Engineer: Which surface of the target does this binder cover? The target is galactoside O-acetyltransferase from Saezia sanguinis, and the binder is a 76-residue minibinder.

Target sequence: MPIYRLGEKVPQIDATAWIAPGVQIIGQAQIDAYASIWFGTVIRADNDLVHIGENSNIQDGCVVHNDKGTPVIIDANVTVGHQVMLHSCQVGQGSLIGMQSVLLSGARIGRDSLVGAGSLVTEGKVFPDGVLVMGRPARVVRELTEADRALIQESVRGYKEKAQMYMRELKEFHV

Starting binder sequence: GSSPIEGVFRLVPILLKALKEAEDDEEIEMIYLLFDDNGDEEEMREALEESGDEEMLEAFEEVEEIFNDFLKRQEQ

The two are predicted to dock like this:
């Protein structure tokens, strides 16, 4: 498991969190209870804090990095889809970032929001709570419905259960 | 974790409601990508068939029809 300290910058990973094989974590990364970090993701917290909140999942192939003074904060119950780029940004609790989206420095996603797949959230853009955001560049499309929020909640619950299954059942296969 | 049928009973009504509220194909695609990532369609169908819940199976088939129609439109 390539998890590295960088001088005095030491990762803090809750014992209940799951870190998949092939993940790289460097520096001051804080990974909270029941979070999961999936295959091939790189978290490089060499300039400032990267905080992954409780129950949140960072799916396969994500890249997480920041500049000094601008931490990455992913709150609780967040889903970050496959191959998302997170750079010096913040995501409010209960939100979902669709696969292959890019969140640039200073971007802030509100609580209980959905960023559609392949979106570009440009530098410094701030979105309110409870909205659907899409596009390149990303814009508010509409408010989320009750059904939209339920889908997001099911994604979080599903990935938490999937991570627990992987912790028990994933074994290296020798060919 | 929860049983496959328990998860299906929770997910299918949510999917159908979200799809009926979707305003365009971009929103249907969003929902489809969330569904495709979270489940195996054949496993869900088998679980529903074994359950004997005809109403839930019909709801799932409606979800499948909406997704299939969407996918066909993307081929145009």
């Amino acid at each position: 498991m390539p998890i590295y300290r960088l001088g005095e910058k030491v990762p803090q990973i809750d014992a209940t969190a799951w870190i998949a094989p092939g993940v790289q974590i460097i520096g001051q990364a804080q990974i909270d209870a029941y979070a999961s970090i999936w295959f091939g993701t790189v978290i490089r917290a060499d300039n400032d804090l990267v905080h992954i909140g409780e129950n949140s999942n960072i799916q396969d192939g994500c890249v997480v990095h920041n500049d000094k003074g601008t931490p990455v904060i992913i709150d609780a119950n967040v889903t970050v889809g496959h191959q998302v780029m997170l750079h010096s940004c913040q995501v409010g609790q209960g939100s979902l970032i669709g696969m292959q989206s890019v969140l640039l420095s200073g971007a802030r996603i509100g609580r209980d929001s959905l960023v559609g797949a392949g979106s570009l959230v440009t530098e410094g853009k701030v979105f309110p709570d409870g909205v659907l955001v899409m596009g390149r560049p990303a814009r508010v499309v509409r408010e989320l419905t009750e059904a939209d929020r339920a889908l997001i909640q099911e994604s979080v619950r599903g990935y938490k259960e999937k991570a627990q299954m992987y912790m028990r059942e994933l074994k290296e296969f020798h060919v | 974790g929860s049983s496959p049928i328990e998860g299906v009973f929770r997910l299918v009504p949510i999917l159908l409601k979200a799809l009926k509220e979707a305003e365009d194909d971009e929103e249907i695609e969003m929902i489809y990508l969330l569904f495709d990532d979270n489940g195996d369609e054949e496993e869900m169908r088998e679980a529903l068939e074994e359950s004997g819940d005809e109403e839930m199976l019909e709801a799932f088939e409606e979800v499948e029809e909406i997704f299939n129609d969407f996918l066909k439109r993307q081929e145009q």

Analyst: It covers a helical stretch near the target's C terminus, including L151, E154 and Y159, with neighbouring strands and loops that carry H82, L96, L114, L132 and R142. The binder's first helix lies along the helical stretch, while its second reaches the strands and loops. All structures and binding changes here are computed, with nothing measured in a lab.

Engineer: Each step is compared with the parent, the best design so far. Describe how the G7K+A18V+E46R variant binds.

Analyst: It is predicted to bind more tightly and becomes the parent. In the binder's first helix, A18 lies against the target's L151, whereas V18 meets A147, and K7 just grazes the target's E161. R46, in the third helix, has no steady target contact, like the glutamate before it. The binder's K17 loses its salt bridge to E146. Valine may fill the space beside A147 better, but no single substitution can be credited.

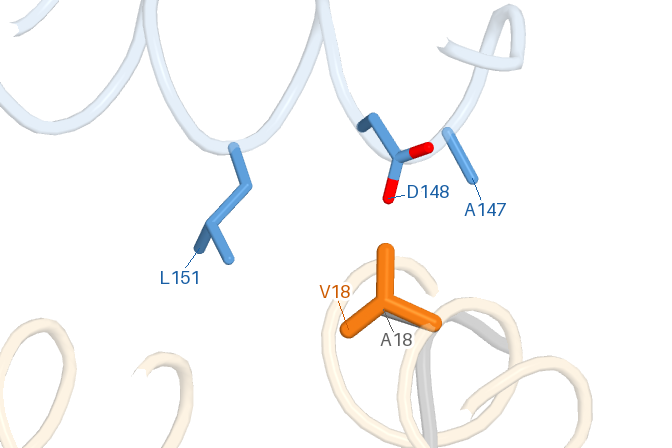
A18V beside the target's A147, D148 and L151, with the old side chain gray, the new one orange and target residues blue. Throughout, dashed lines are the polar contacts of just the one model drawn; the discussion ignores those that don't recur across predictions.

Engineer: Evaluate how E23R affects the binder.

Analyst: It probably outperforms the parent in the predictions and is carried forward. In the loop between the binder's first two helices, E23 only brushes the target's R142, while R23 rests against it. That brings like charges together, but arginines can stack their flat ends, and the binder's E27, which starts out paired with R142, may offset the repulsion.

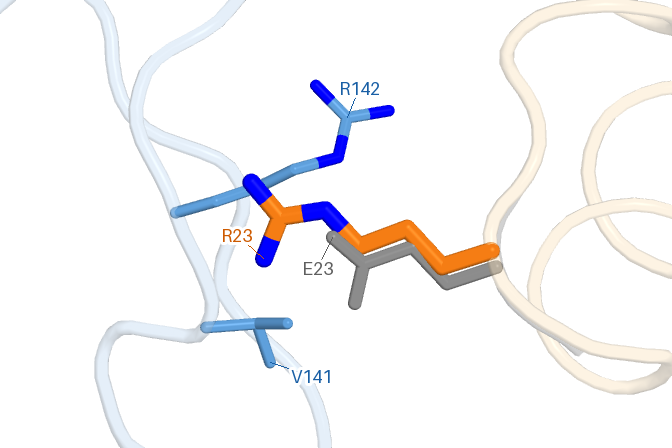
E23R with the target's V141 and R142.

Engineer: How does R23G+L34I+D37E change affinity?

Analyst: It is predicted to lower it, so the parent stays. G23 gives up the contact with R142. In the binder's second helix, I34 touches the target's L96 and L151 just as leucine does. E37 keeps the aspartate's hydrogen bonds to the target's H82 and Y159 but no longer lies against Y159. Either lost contact could matter.

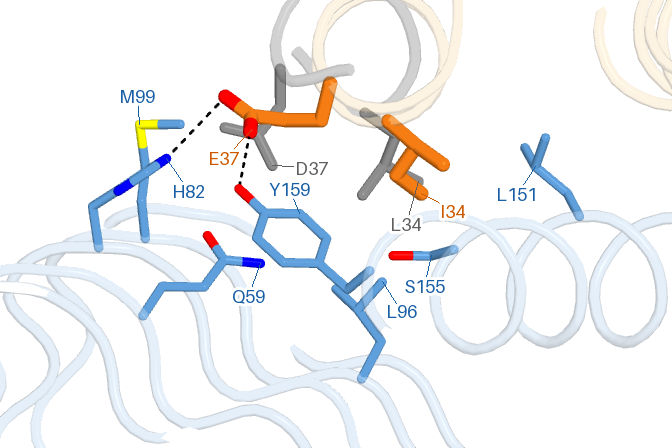
D37E and L34I among the target's Q59, H82, L96, M99, L151, S155 and Y159.

Engineer: Describe how the K72E variant binds.

Analyst: It is expected to bind much as the parent does and is not kept. Position 72, in the binder's fourth helix, makes no lasting target contact with either charge.

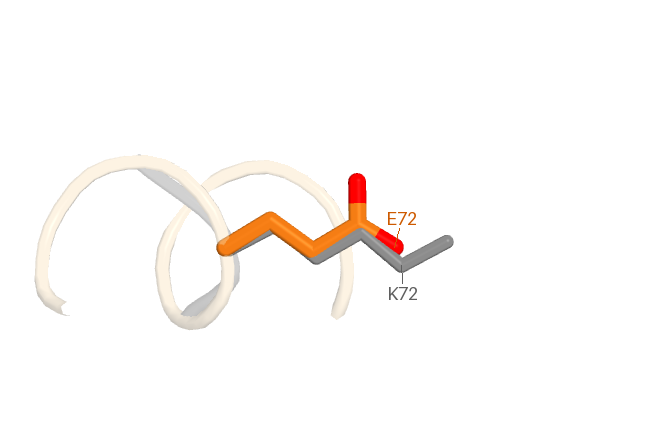
K72E, with no target residue near enough to draw.

Engineer: Evaluate L34F.

Analyst: It probably matches the parent in the model, so leucine stays. The binder's L34 sits between the target's L96 and L151. The larger ring keeps L151 but leaves L96 for E154 and S155, apparently trading one contact surface for another of similar value.

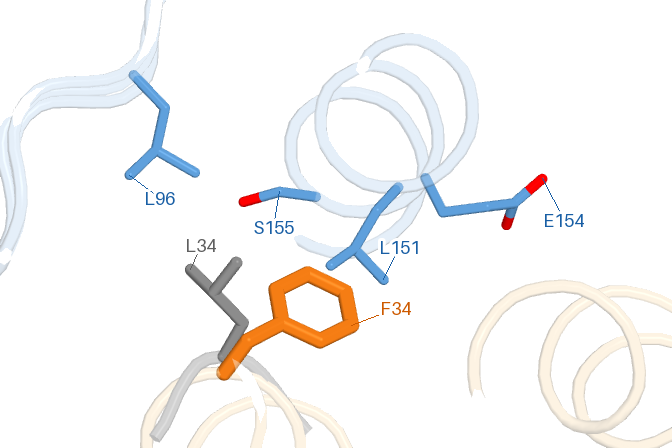
L34F with the target's L96, L151, E154 and S155.

Engineer: How does E50G change affinity?

Analyst: Predicted affinity is about unchanged, and the parent stands. Neither residue engages the target from this spot in the binder's third helix. Elsewhere, the binder's V18 gains contact with L151 and its S2 loses a backbone hydrogen bond to E161, with no evident net effect.

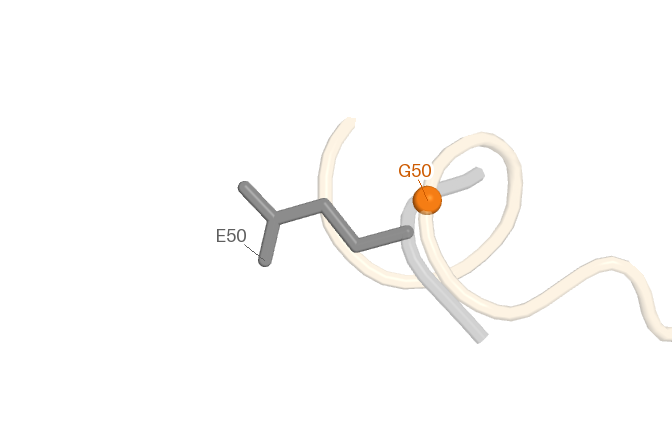
E50G, with no target residue within drawing range.

Engineer: Describe how the K17G+V18A+N38K variant binds.

Analyst: It is predicted to bind far more weakly and is dropped. The binder's K17 and V18 both rest on the target's A147, which their smaller replacements hardly reach. In the second helix, N38 has a backbone hydrogen bond to the target's K162, while K38 holds no steady contact. The neighbouring D37 also loses its hold on Y159. Both helices seem to loosen, though the blame cannot be divided.

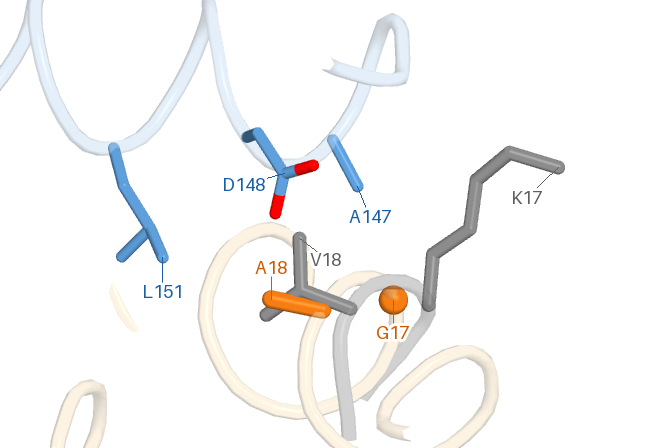
V18A and K17G beside the target's A147, D148 and L151.

Engineer: Evaluate K20Q.

Analyst: It probably performs like the parent, by prediction, and is not adopted. Although position 20 is in the binder's first helix, neither lysine nor glutamine settles against the target.

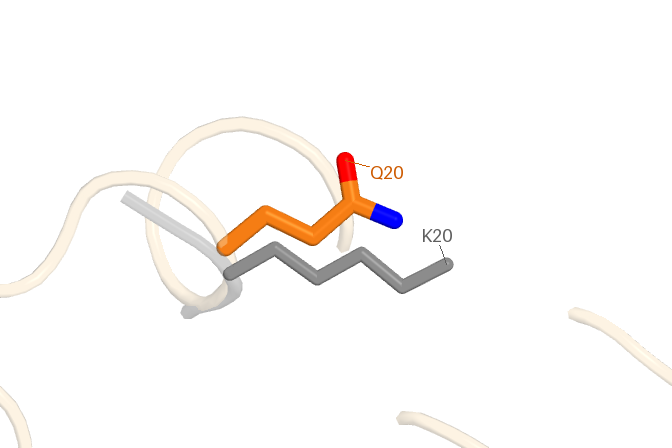
K20Q, with no target residue close enough to show.

Engineer: How does D37Y change affinity?

Analyst: The model suggests it lowers it, so aspartate stays. The binder's D37 hydrogen-bonds to the target's H82 and Y159. Tyrosine lies against Q59, G81, H82 and M99 but makes neither bond, and the binder's I31 loses contact with L151. I infer that a short polar group suits this site better than a bulky ring.

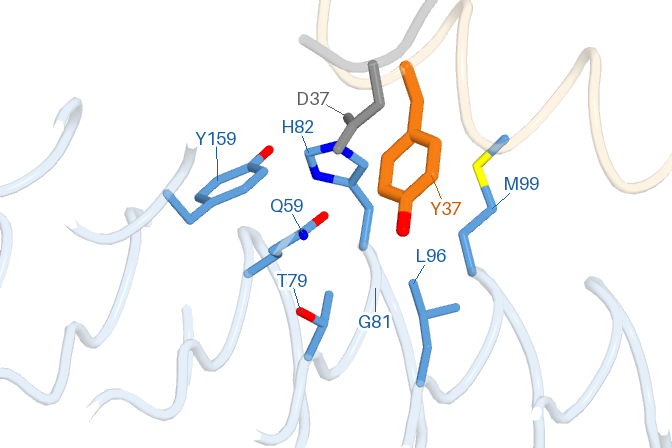
D37Y among the target's Q59, T79, G81, H82, L96, M99 and Y159.

Engineer: Describe how the K7E+L34S+D37S variant binds.

Analyst: It is predicted to bind far more weakly, and the parent is retained. The model cannot place it reliably, so its new contacts are unknown. It gives up the leucine that meets the target's L96 and L151 and the aspartate that bonds to H82 and Y159, and it puts an acid where K7 skims the target's E161. Any of these could contribute.

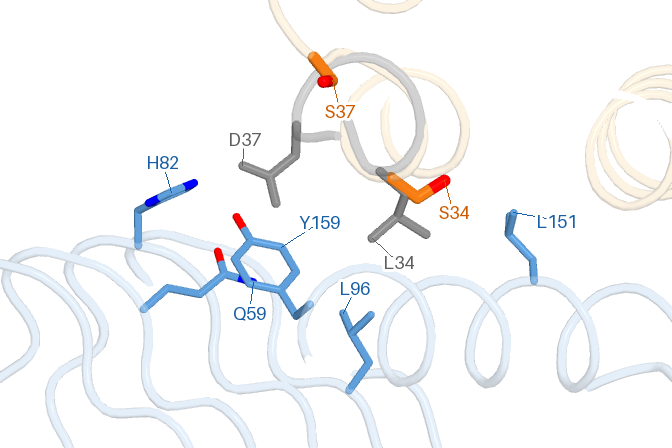
L34S and D37S, laid onto the parent's pose, with the target's Q59, H82, L96, L151 and Y159.

Engineer: Evaluate E26D.

Analyst: It probably matches the parent in predicted binding and is left behind. Early in the binder's second helix, E26 leans on the target's M134, which the shorter aspartate scarcely reaches. That contact seems to contribute little.

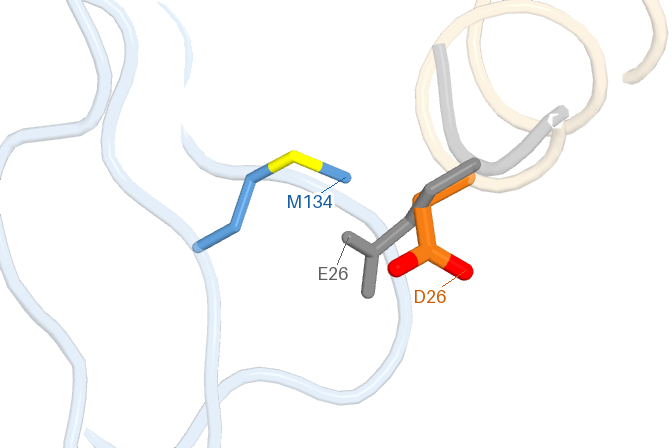
E26D beside the target's M134.

Engineer: How does N38I change affinity?

Analyst: It is predicted to raise it, and this variant becomes the parent. The binder's N38 offers a backbone hydrogen bond to K162, whereas I38 nestles against the target's E154, S155 and Y159. The adjacent D37 gains a hydrogen bond to Q59. A branched nonpolar side chain plausibly covers the tyrosine ring and nearby helix surface better, and may steady its neighbour.

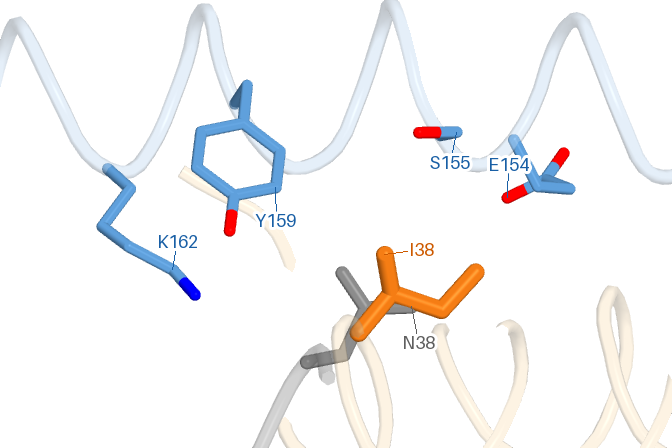
N38I with the target's E154, S155, Y159 and K162.

Engineer: Describe how the E42D variant binds.

Analyst: Its computed binding is about that of the parent, which stays. The substitution preserves the charge in the binder's third helix, and neither acid has a regular partner on the target.

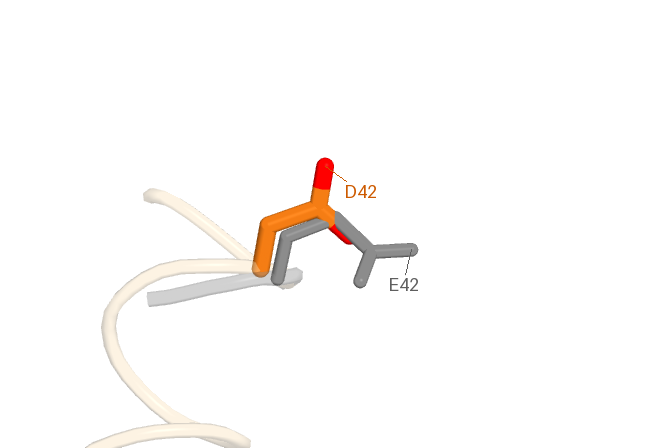
E42D, with no target residue near enough to appear.

Engineer: Evaluate L15H.

Analyst: It probably falls far short of the parent, as modelled, and is discarded. In the binder's first helix, L15 only grazes the target's L151, and histidine makes fuller contact. Yet the binder loses S2's backbone bond to E161, D37's bond to Q59 and I38's contact with S155. A polar ring beside that leucine may disturb how the helices sit, though the contacts hardly explain so large a drop.

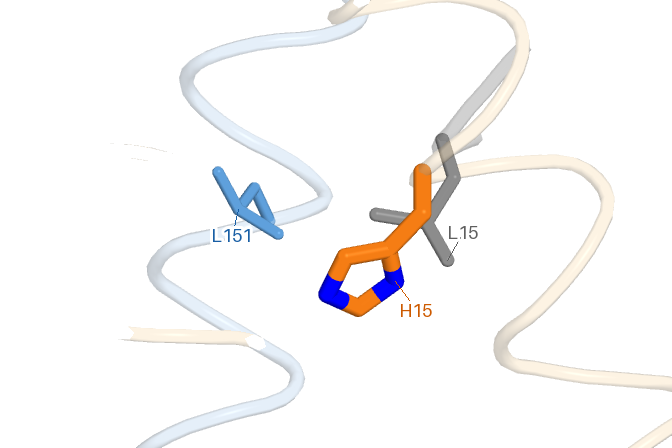
L15H beside the target's L151.

Engineer: How does I38K change affinity?

Analyst: It is predicted to lower it sharply, so isoleucine stays. The binder's I38 contacts with E154, S155 and Y159 vanish, and lysine finds no stable replacement. The binder's L34 shifts from L151 toward L114, and D37 loses Q59. New bonds from the binder's D36 to Y159 and D37 to K162 evidently do not compensate. Here lysine is the only substitution, which suggests it also hurt in K17G+V18A+N38K.

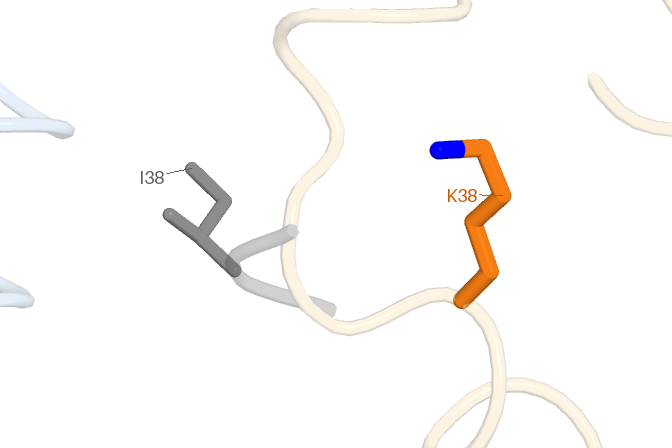
I38K, with the parent laid onto the new pose and no target residue close enough to draw.

Engineer: Describe how the I5V+L34I+G39A variant binds.

Analyst: It is predicted to bind more tightly and becomes the parent. I34 keeps the target's L96 and L151 and adds L114, extending the nonpolar contact. Binder positions 5, in the first helix, and 39, in the loop after the second, have no steady target contact before or after. I34 is a tempting explanation, but it is never tested alone and also appears in the less favored R23G+L34I+D37E.

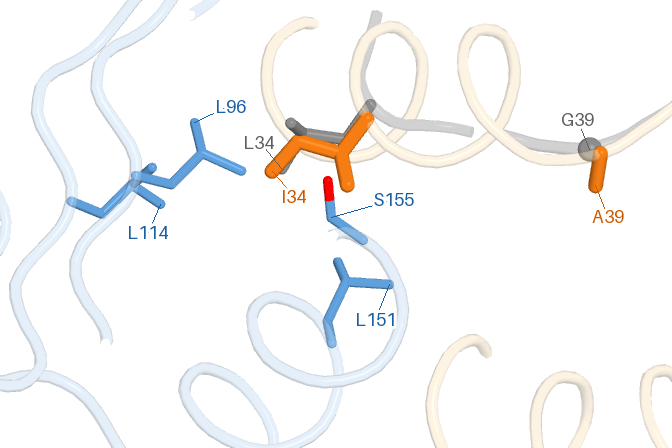
L34I and G39A with the target's L96, L114, L151 and S155.

Engineer: Which design comes out best overall?

Analyst: That last variant, which carries I5V+G7K+A18V+E23R+L34I+N38I+G39A+E46R. It is predicted to bind far better than the starting design, with a confidently modelled interface.

Final binder sequence: GSSPVEKVFRLVPILLKVLKEARDDEEIEMIYLIFDDIADEEEMRRALEESGDEEMLEAFEEVEEIFNDFLKRQEQ

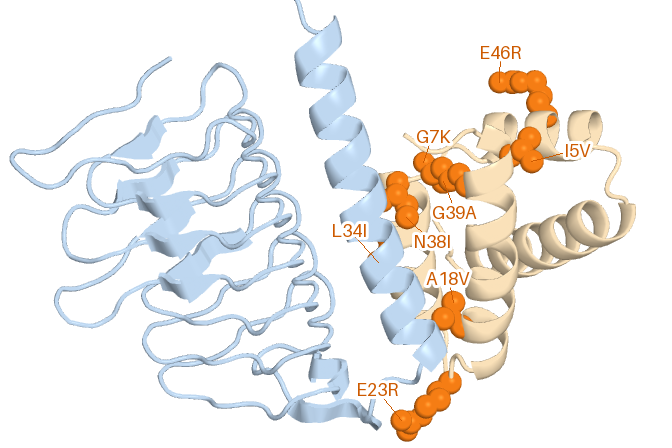
The whole final complex, with the target pale blue, the binder pale orange and side chains that differ from the start as orange spheres.

Engineer: What does this target want from a binder?

Analyst: The predictions favor a nonpolar centre, with the binder's I14, M30, I31 and I34 covering the target's L96, L114, L132 and L151. Position 34 accepts leucine, isoleucine or phenylalanine. Beside it, the clearest preferences are isoleucine at 38, against Y159, and aspartate at 37, hydrogen-bonded to Q59, H82 and Y159.

At the rim, the binder's R23 is favored over glutamate beside the target's R142. Its K17 and V18 cover A147, and salt bridges join its R10 to E154 and its E27 to R142, though none of these is tested alone.

The predictions disfavor lysine at 38, histidine at 15 and tyrosine at 37, as well as the combinations that shrink 17 and 18 or put serine at 34 and 37. The substitutions tried at 20, 26, 42, 50 and 72 make little computed difference, so the choices that matter most lie where the binder meets the target's leucine patch and the polar site around H82 and Y159.